Student: An exposed tyrosine, keeping company with several phenylalanines, marks the site on our target, a CSD domain-containing protein from Bacillota.

The target sequence is: MHNFLPIKEEVLMEHGTVKWFNAEKGYGFITREDGSDVFVHFSAIQGDGYKTLEEGQGVTFDVEQSDRGPQAVNVVKD

The starting nanobody is: EVQLVESGGGLVQPGRSLTLSCAASGFTFDDYSDGWYRQAPGKQRELVAAINNGRPGYADSVKGRFTISRDNAKNSIYLQMNSLRPEDTALYYCARVVLESSDEVDDYWGQGTQVTVSS

Predicted complex (target, then binder):
Amino acid sequence: MHNFLPIKEEVLMEHGTVKWFNAEKGYGFITREDGSDVFVHFSAIQGDGYKTLEEGQGVTFDVEQSDRGPQAVNVVKD
Amino acid sequence: EVQLVESGGGLVQPGRSLTLSCAASGFTFDDYSDGWYRQAPGKQRELVAAINNGRPGYADSVKGRFTISRDNAKNSIYLQMNSLRPEDTALYYCARVVLESSDEVDDYWGQGTQVTVSS
Repeated sequence: MHNFLPIKEEVLMEHGTVKWFNAEKGYGFITREDGSDVFVHFSAIQGDGYKTLEEGQGVTFDVEQSDRGPQAVNVVKD
Repeated sequence: EVQLVESGGGLVQPGRSLTLSCAASGFTFDDYSDGWYRQAPGKQRELVAAINNGRPGYADSVKGRFTISRDNAKNSIYLQMNSLRPEDTALYYCARVVLESSDEVDDYWGQGTQVTVSS
């Protein structure tokens, strides 16, 4: 029987780096930790208003599967 | 071949409304992102609104006044424009973004429909 078991609440999000983002078109790609890329649409970026990302920006996000592959959602800068 | 055709533009008074429509045809893909963009004379083209996986997003200048929607049965994308202002005057383009692979994207553009907001 455990006398003490601190269980930290898990946040199952990925970290990655913005590969490129076209602010005019509103989409781009994030490089994941395993080196693969994932599509990001501006509507998935958290915050008010129209949000953009910059190449090299660190981000935290979830991944949603679509018919054409993974997409980043709930994207938070740094 | 693939085609996007905008309609619904015109000359309207400030404060009035317009609905833009975009008919998509020839596409064989199910998973795409649709958007409306605009370009005023002498300005760079800017994103107005887009919808991806049912999630809409808006430029700050139109949020609360414009609404994007999609009707899959009609293969059509709409932009409801309320409380129009002279600064909304522009050529409005429909665009569709297709994710071809995990790192490749194709985009397709219509020819545009003119919206002019003037007294």

How should I read the comparisons?

Tutor: Every structure and outcome here is computed, with designs judged at the predicted interface, and nothing is measured. Numbering runs sequentially along each chain.

Student: What does Phe29→Tyr + Val97→Phe do, in the binder's CDR1 and CDR3?

Tutor: It scores above the start, so both substitutions are carried forward. Val97 lies against target Tyr27, while the larger Phe97 reaches target Lys25 too. Binder Phe29 rests on target Arg68, but Tyr29 finds no stable partner. Broader packing at 97 is a plausible cause, though neither substitution is tested alone.

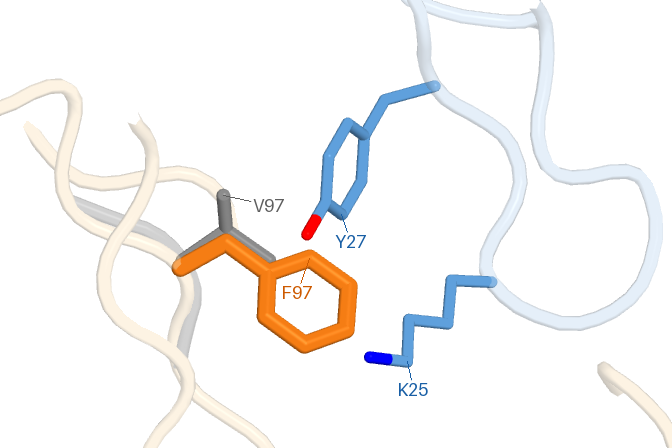
Val97→Phe, with the old side chain gray, the new one orange, and target Lys25 and Tyr27 blue. Throughout, dashed lines are the polar contacts of just the one model drawn; the text follows the consensus of the predictions, so the two can differ.

Student: And Pro56→Thr + Leu99→Met, in CDR2 and CDR3?

Tutor: Predicted affinity falls. Either residue at 56 only grazes target Ser43. Leu99 touches target Phe29, Phe39 and Arg68, whereas methionine keeps only Phe39, and binder Asn53 loses its hydrogen bond to target Gln71. New packing elsewhere apparently fails to compensate.

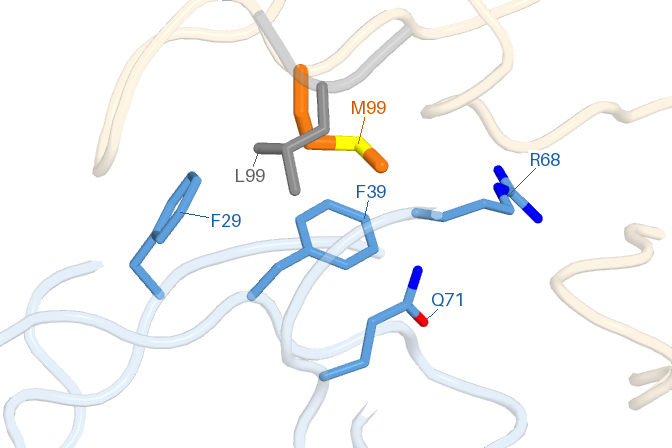
Leu99→Met with target Phe29, Phe39, Arg68 and Gln71.

Student: What about Asp103→Gly in CDR3?

Tutor: It scores about level and is not kept. Asp103 sits near the like charge of target Asp37, while glycine merely brushes target Phe29. Removing that apparent repulsion brings no clear benefit.

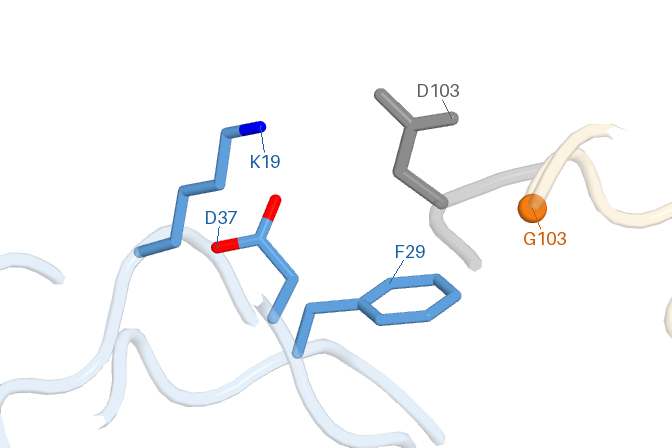
Asp103→Gly with target Lys19, Phe29 and Asp37.

Student: How does Asp31→Tyr + Phe97→Trp fare, in CDR1 and CDR3?

Tutor: It scores far below the best design so far. Asp31 skims target residues 66 to 68, while tyrosine presses against target Arg68 and Gln71. Trp97 keeps phenylalanine's partners. Elsewhere, hydrogen bonds to target Gln71 and the Tyr50 backbone disappear, and binder Leu99 leaves target Arg68. The added bulk may shift the binder, but either substitution could be responsible.

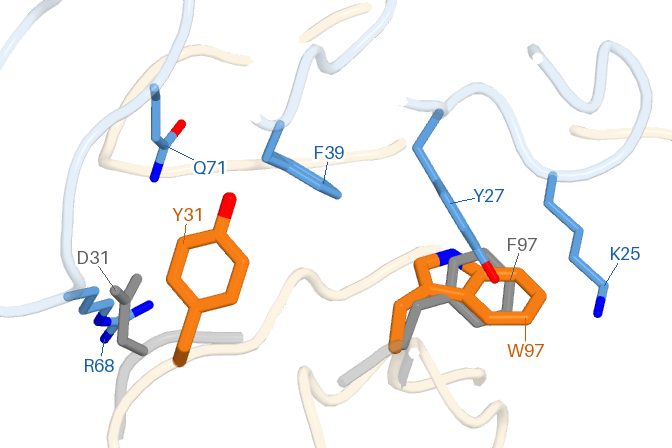
Asp31→Tyr + Phe97→Trp, with the old binder laid onto the new pose, beside target Lys25, Tyr27, Arg68 and Gln71.

Student: What happens with Ala50→Trp + Ser102→Met, in CDR2 and CDR3?

Tutor: That mutant is computed to be strongly unfavorable. Ala50 nestles against target Phe42, and Ser102 lightly touches target Phe29 and Asp37. The mutant cannot be placed reliably, so its contacts are unknown, and crowding by tryptophan is only a guess.

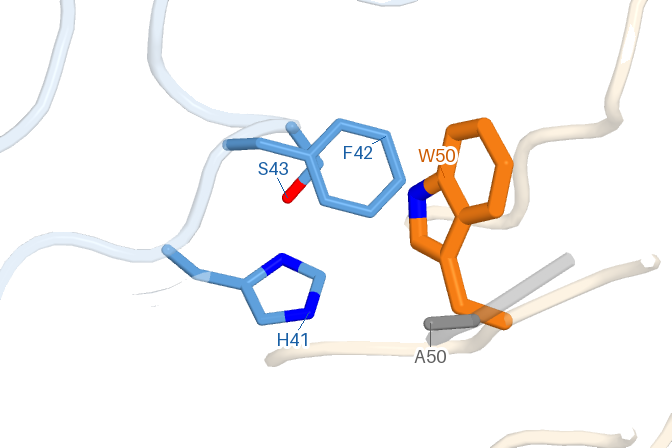
Ala50→Trp with target His41, Phe42 and Ser43.

Student: And Arg55→Phe in CDR2?

Tutor: Predicted affinity falls sharply. Arg55 forms a salt bridge with target Glu64. Phenylalanine makes a backbone hydrogen bond to target Ser43 instead, probably a poor exchange for the charge pair.

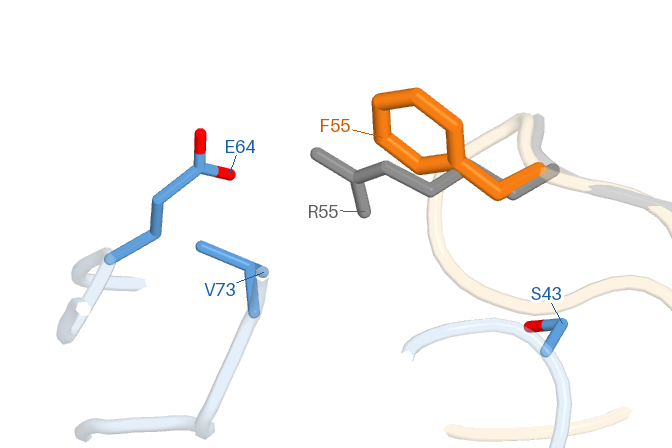
Arg55→Phe with target Ser43, Glu64 and Val73.

Student: What about Asn53→Arg in the same loop?

Tutor: Predicted affinity rises, and this becomes the best design so far. Asn53 hydrogen-bonds to target Gln71. Arginine lies along target Gln71 and Ser66, forms a salt bridge with Glu64, and hydrogen-bonds to Ser66 and the backbone of Glu64 and Gln65. Its reach and positive charge seem to suit this polar, acidic edge.

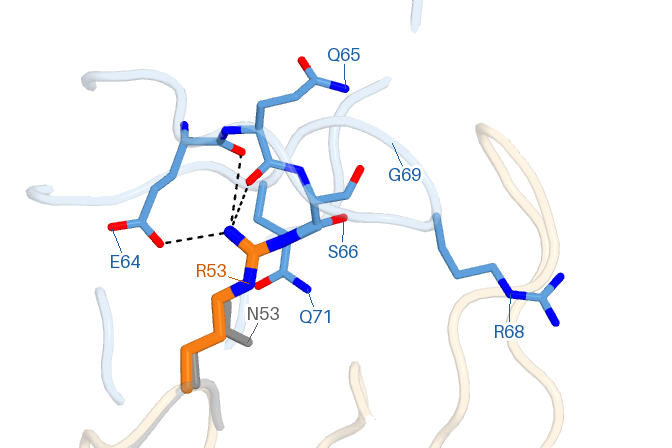
Asn53→Arg with target Glu64, Gln65, Ser66 and Gln71.

Student: How does Asp103→Arg in CDR3 compare?

Tutor: It is computed to be roughly neutral, so Asp103 stays. Arginine rests against target Asp37 but approaches the positive target Lys19, perhaps trading one repulsion for another.

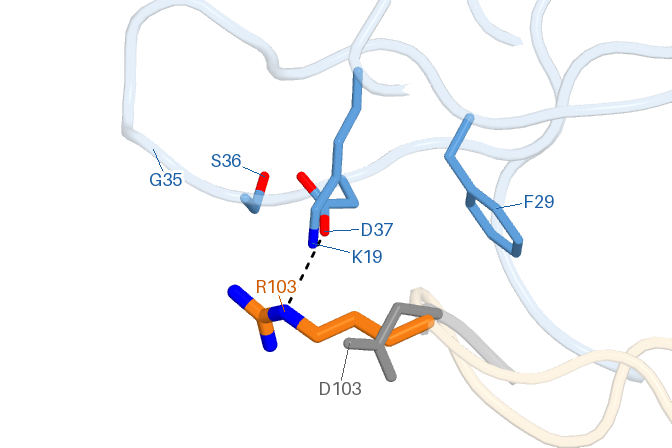
Asp103→Arg with target Lys19, Phe29 and Asp37.

Student: And Asn52→Gln in CDR2?

Tutor: It is expected to hurt. Both amides lean on target His41 and hydrogen-bond to target Gln71, so the contacts do not explain the difference.

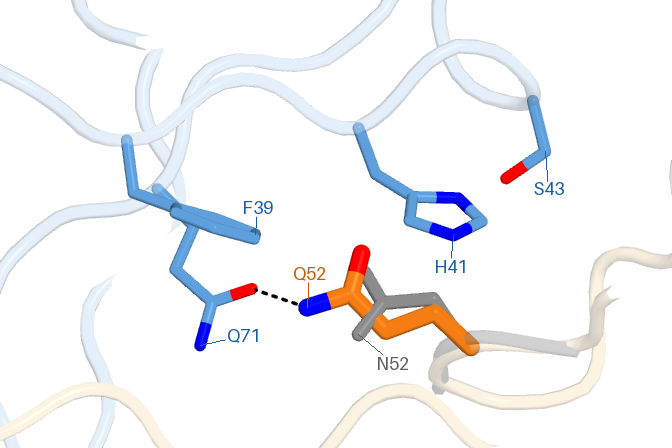
Asn52→Gln with target His41 and Gln71.

Student: What does Asp31→His do in CDR1?

Tutor: It scores below the best design so far. There, Asp31 hydrogen-bonds to target Ser66, whereas histidine lies against target Arg68. The polar contact may be worth more than that packing.

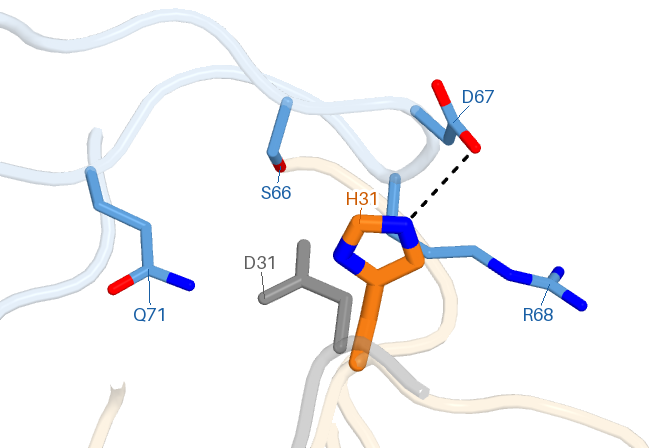
Asp31→His with target Ser66, Asp67, Arg68 and Gln71.

Student: What about Asn52→Ser in CDR2?

Tutor: It is expected to hurt greatly. Serine still touches target His41 but loses the hydrogen bond to target Gln71, and binder Ser33 loses its own to His41. Alongside the glutamine result, this suggests that asparagine's length fits this polar network.

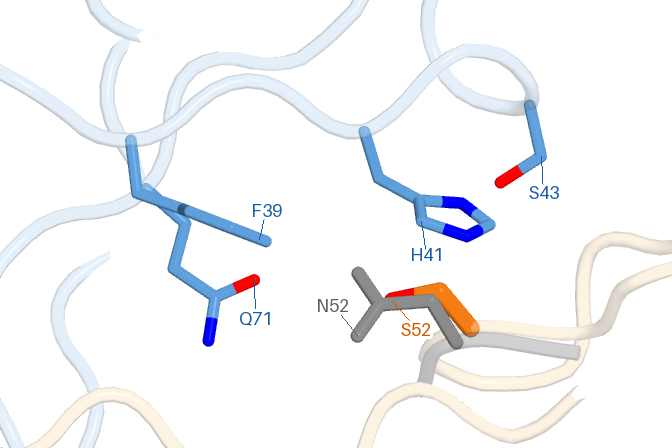
Asn52→Ser with target His41 and Gln71.

Student: And Arg55→Asn, also in CDR2?

Tutor: Predicted affinity falls. Asparagine only grazes target Ser43, and the salt bridge to target Glu64 is gone. Both an aromatic and a polar replacement now point to the value of a long, positive side chain here.

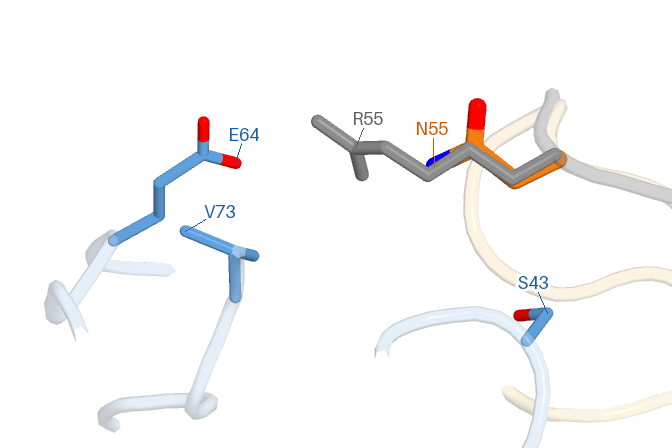
Arg55→Asn with target Ser43, Glu64 and Val73.

Student: How does Tyr29→Gln in the binder's CDR1 fare?

Tutor: It is computed to be favorable and is carried forward. By this stage Tyr29 rests on target Arg68, while glutamine has no lasting contact. Binder Asp30 gains a backbone hydrogen bond to Arg68, although binder Arg53 now sits near that positive residue. The benefit may be indirect, through how CDR1 settles.

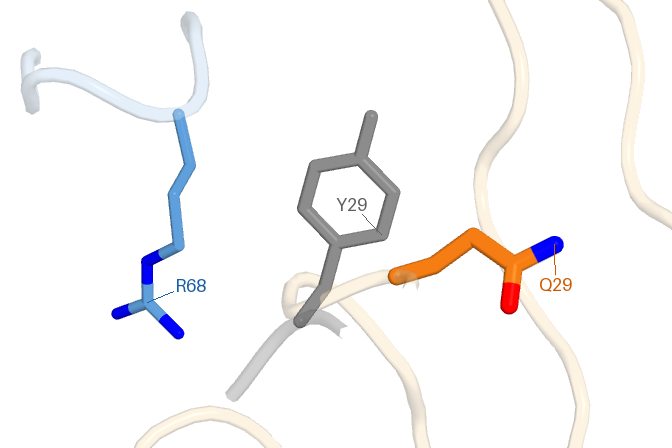
Tyr29→Gln with target Arg68.

Student: What about Ser101→Tyr in CDR3?

Tutor: Predicted affinity hardly moves, and serine stays. It brushes target Phe29, while the tyrosine ring finds no consistent partner.

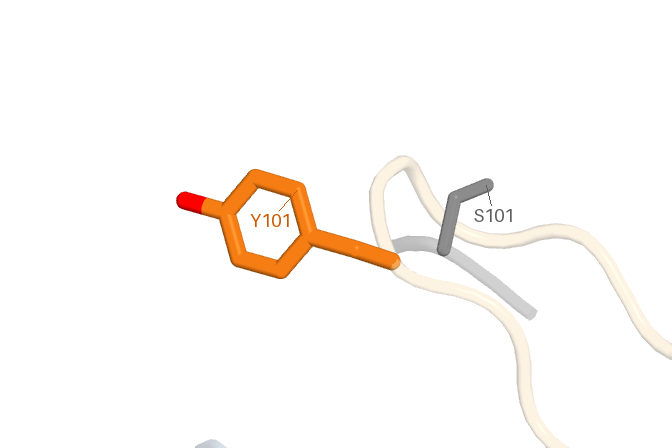
Ser101→Tyr, with no target residue near enough to draw.

Student: And Asp31→Trp in CDR1?

Tutor: It scores far below the best design so far. Asp31 now touches target Arg68 and hydrogen-bonds to target Gln71. Tryptophan keeps only the Arg68 contact. Binder Arg53 picks up a hydrogen bond to Gln71, but binder Val105 loses target Phe39, suggesting that the bulk disturbs packing farther away.

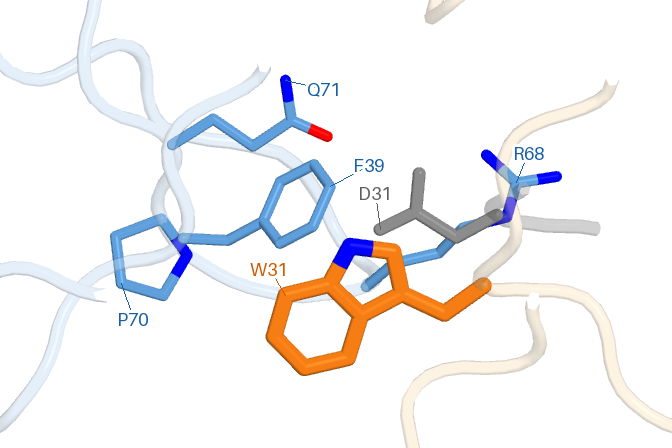
Asp31→Trp with target Phe39, Arg68, Pro70 and Gln71.

Student: What does Ser102→Asn do in CDR3?

Tutor: It scores about the same and is not adopted. Serine skims target Phe29, Asp37 and Val38, and asparagine holds no stable contact, so there seems little to lose.

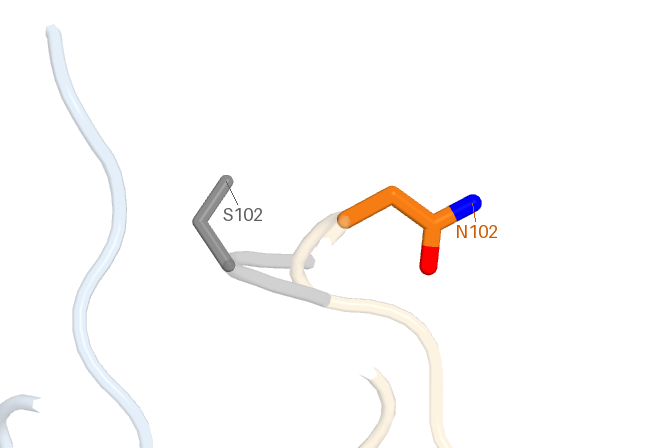
Ser102→Asn, with the old binder laid onto the new pose and no target residue near enough to draw.

Student: And Asp31→Ser in CDR1?

Tutor: It is computed to be unfavorable. Serine loses the hydrogen bond to target Gln71 and scarcely reaches target Arg68. Since a small replacement also scores lower, bulk cannot be the whole story, and aspartate's carboxylate probably matters.

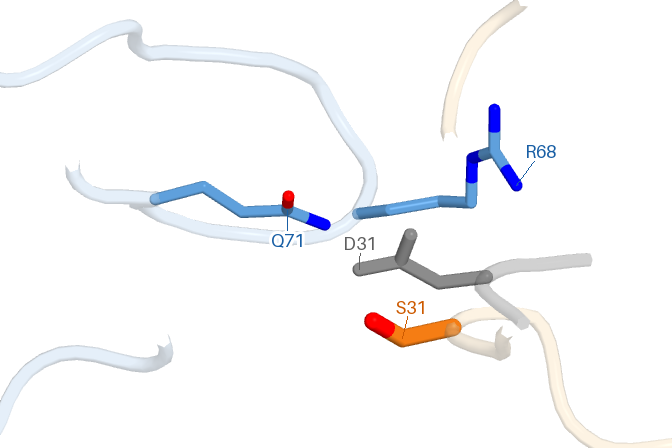
Asp31→Ser with target Arg68 and Gln71.

Student: Which design comes out best overall?

Tutor: The one carrying Phe29→Gln + Asn53→Arg + Val97→Phe, with position 29 passing through tyrosine. It scores far above the start, and its interface is predicted with confidence.

Its sequence is: EVQLVESGGGLVQPGRSLTLSCAASGFTQDDYSDGWYRQAPGKQRELVAAINRGRPGYADSVKGRFTISRDNAKNSIYLQMNSLRPEDTALYYCARFVLESSDEVDDYWGQGTQVTVSS

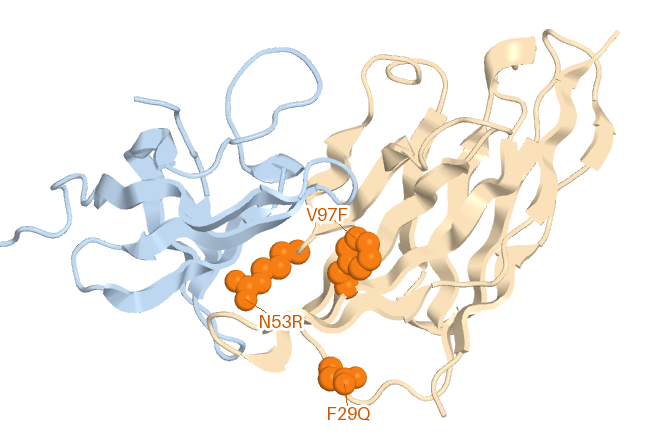
The final complex, with the target pale blue, the binder pale orange and the side chains that differ from the start as orange spheres.

Student: So what does this target want from a binder?

Tutor: The predictions favor hydrophobic cover for its exposed aromatics. Binder Phe97, Leu99 and Val105 together cover target Tyr27, Phe29 and Phe39, while binder Leu47 and Ala50 meet target Phe42.

Around that core, they favor complementary charges, especially binder Arg53 and Arg55 at target Glu64. Binder Arg45 also pairs with target Glu24, and binder Asp107 with target Lys25, though no mutant tests those pairs. They also favor short hydrogen-bonding side chains, with binder Asn52 at target His41 and Gln71, and binder Asp31 at target Arg68 and Gln71. At binder position 29, glutamine is preferred to tyrosine despite making no steady contact.

They disfavor rings or serine at binder position 31, a longer or shorter side chain at 52, and loss of the arginine at 55. Tryptophan at 50 or 97 and methionine at 99 are suspect, but appear only in paired substitutions. At binder positions 101 to 103, the substitutions tried leave predicted affinity essentially unchanged.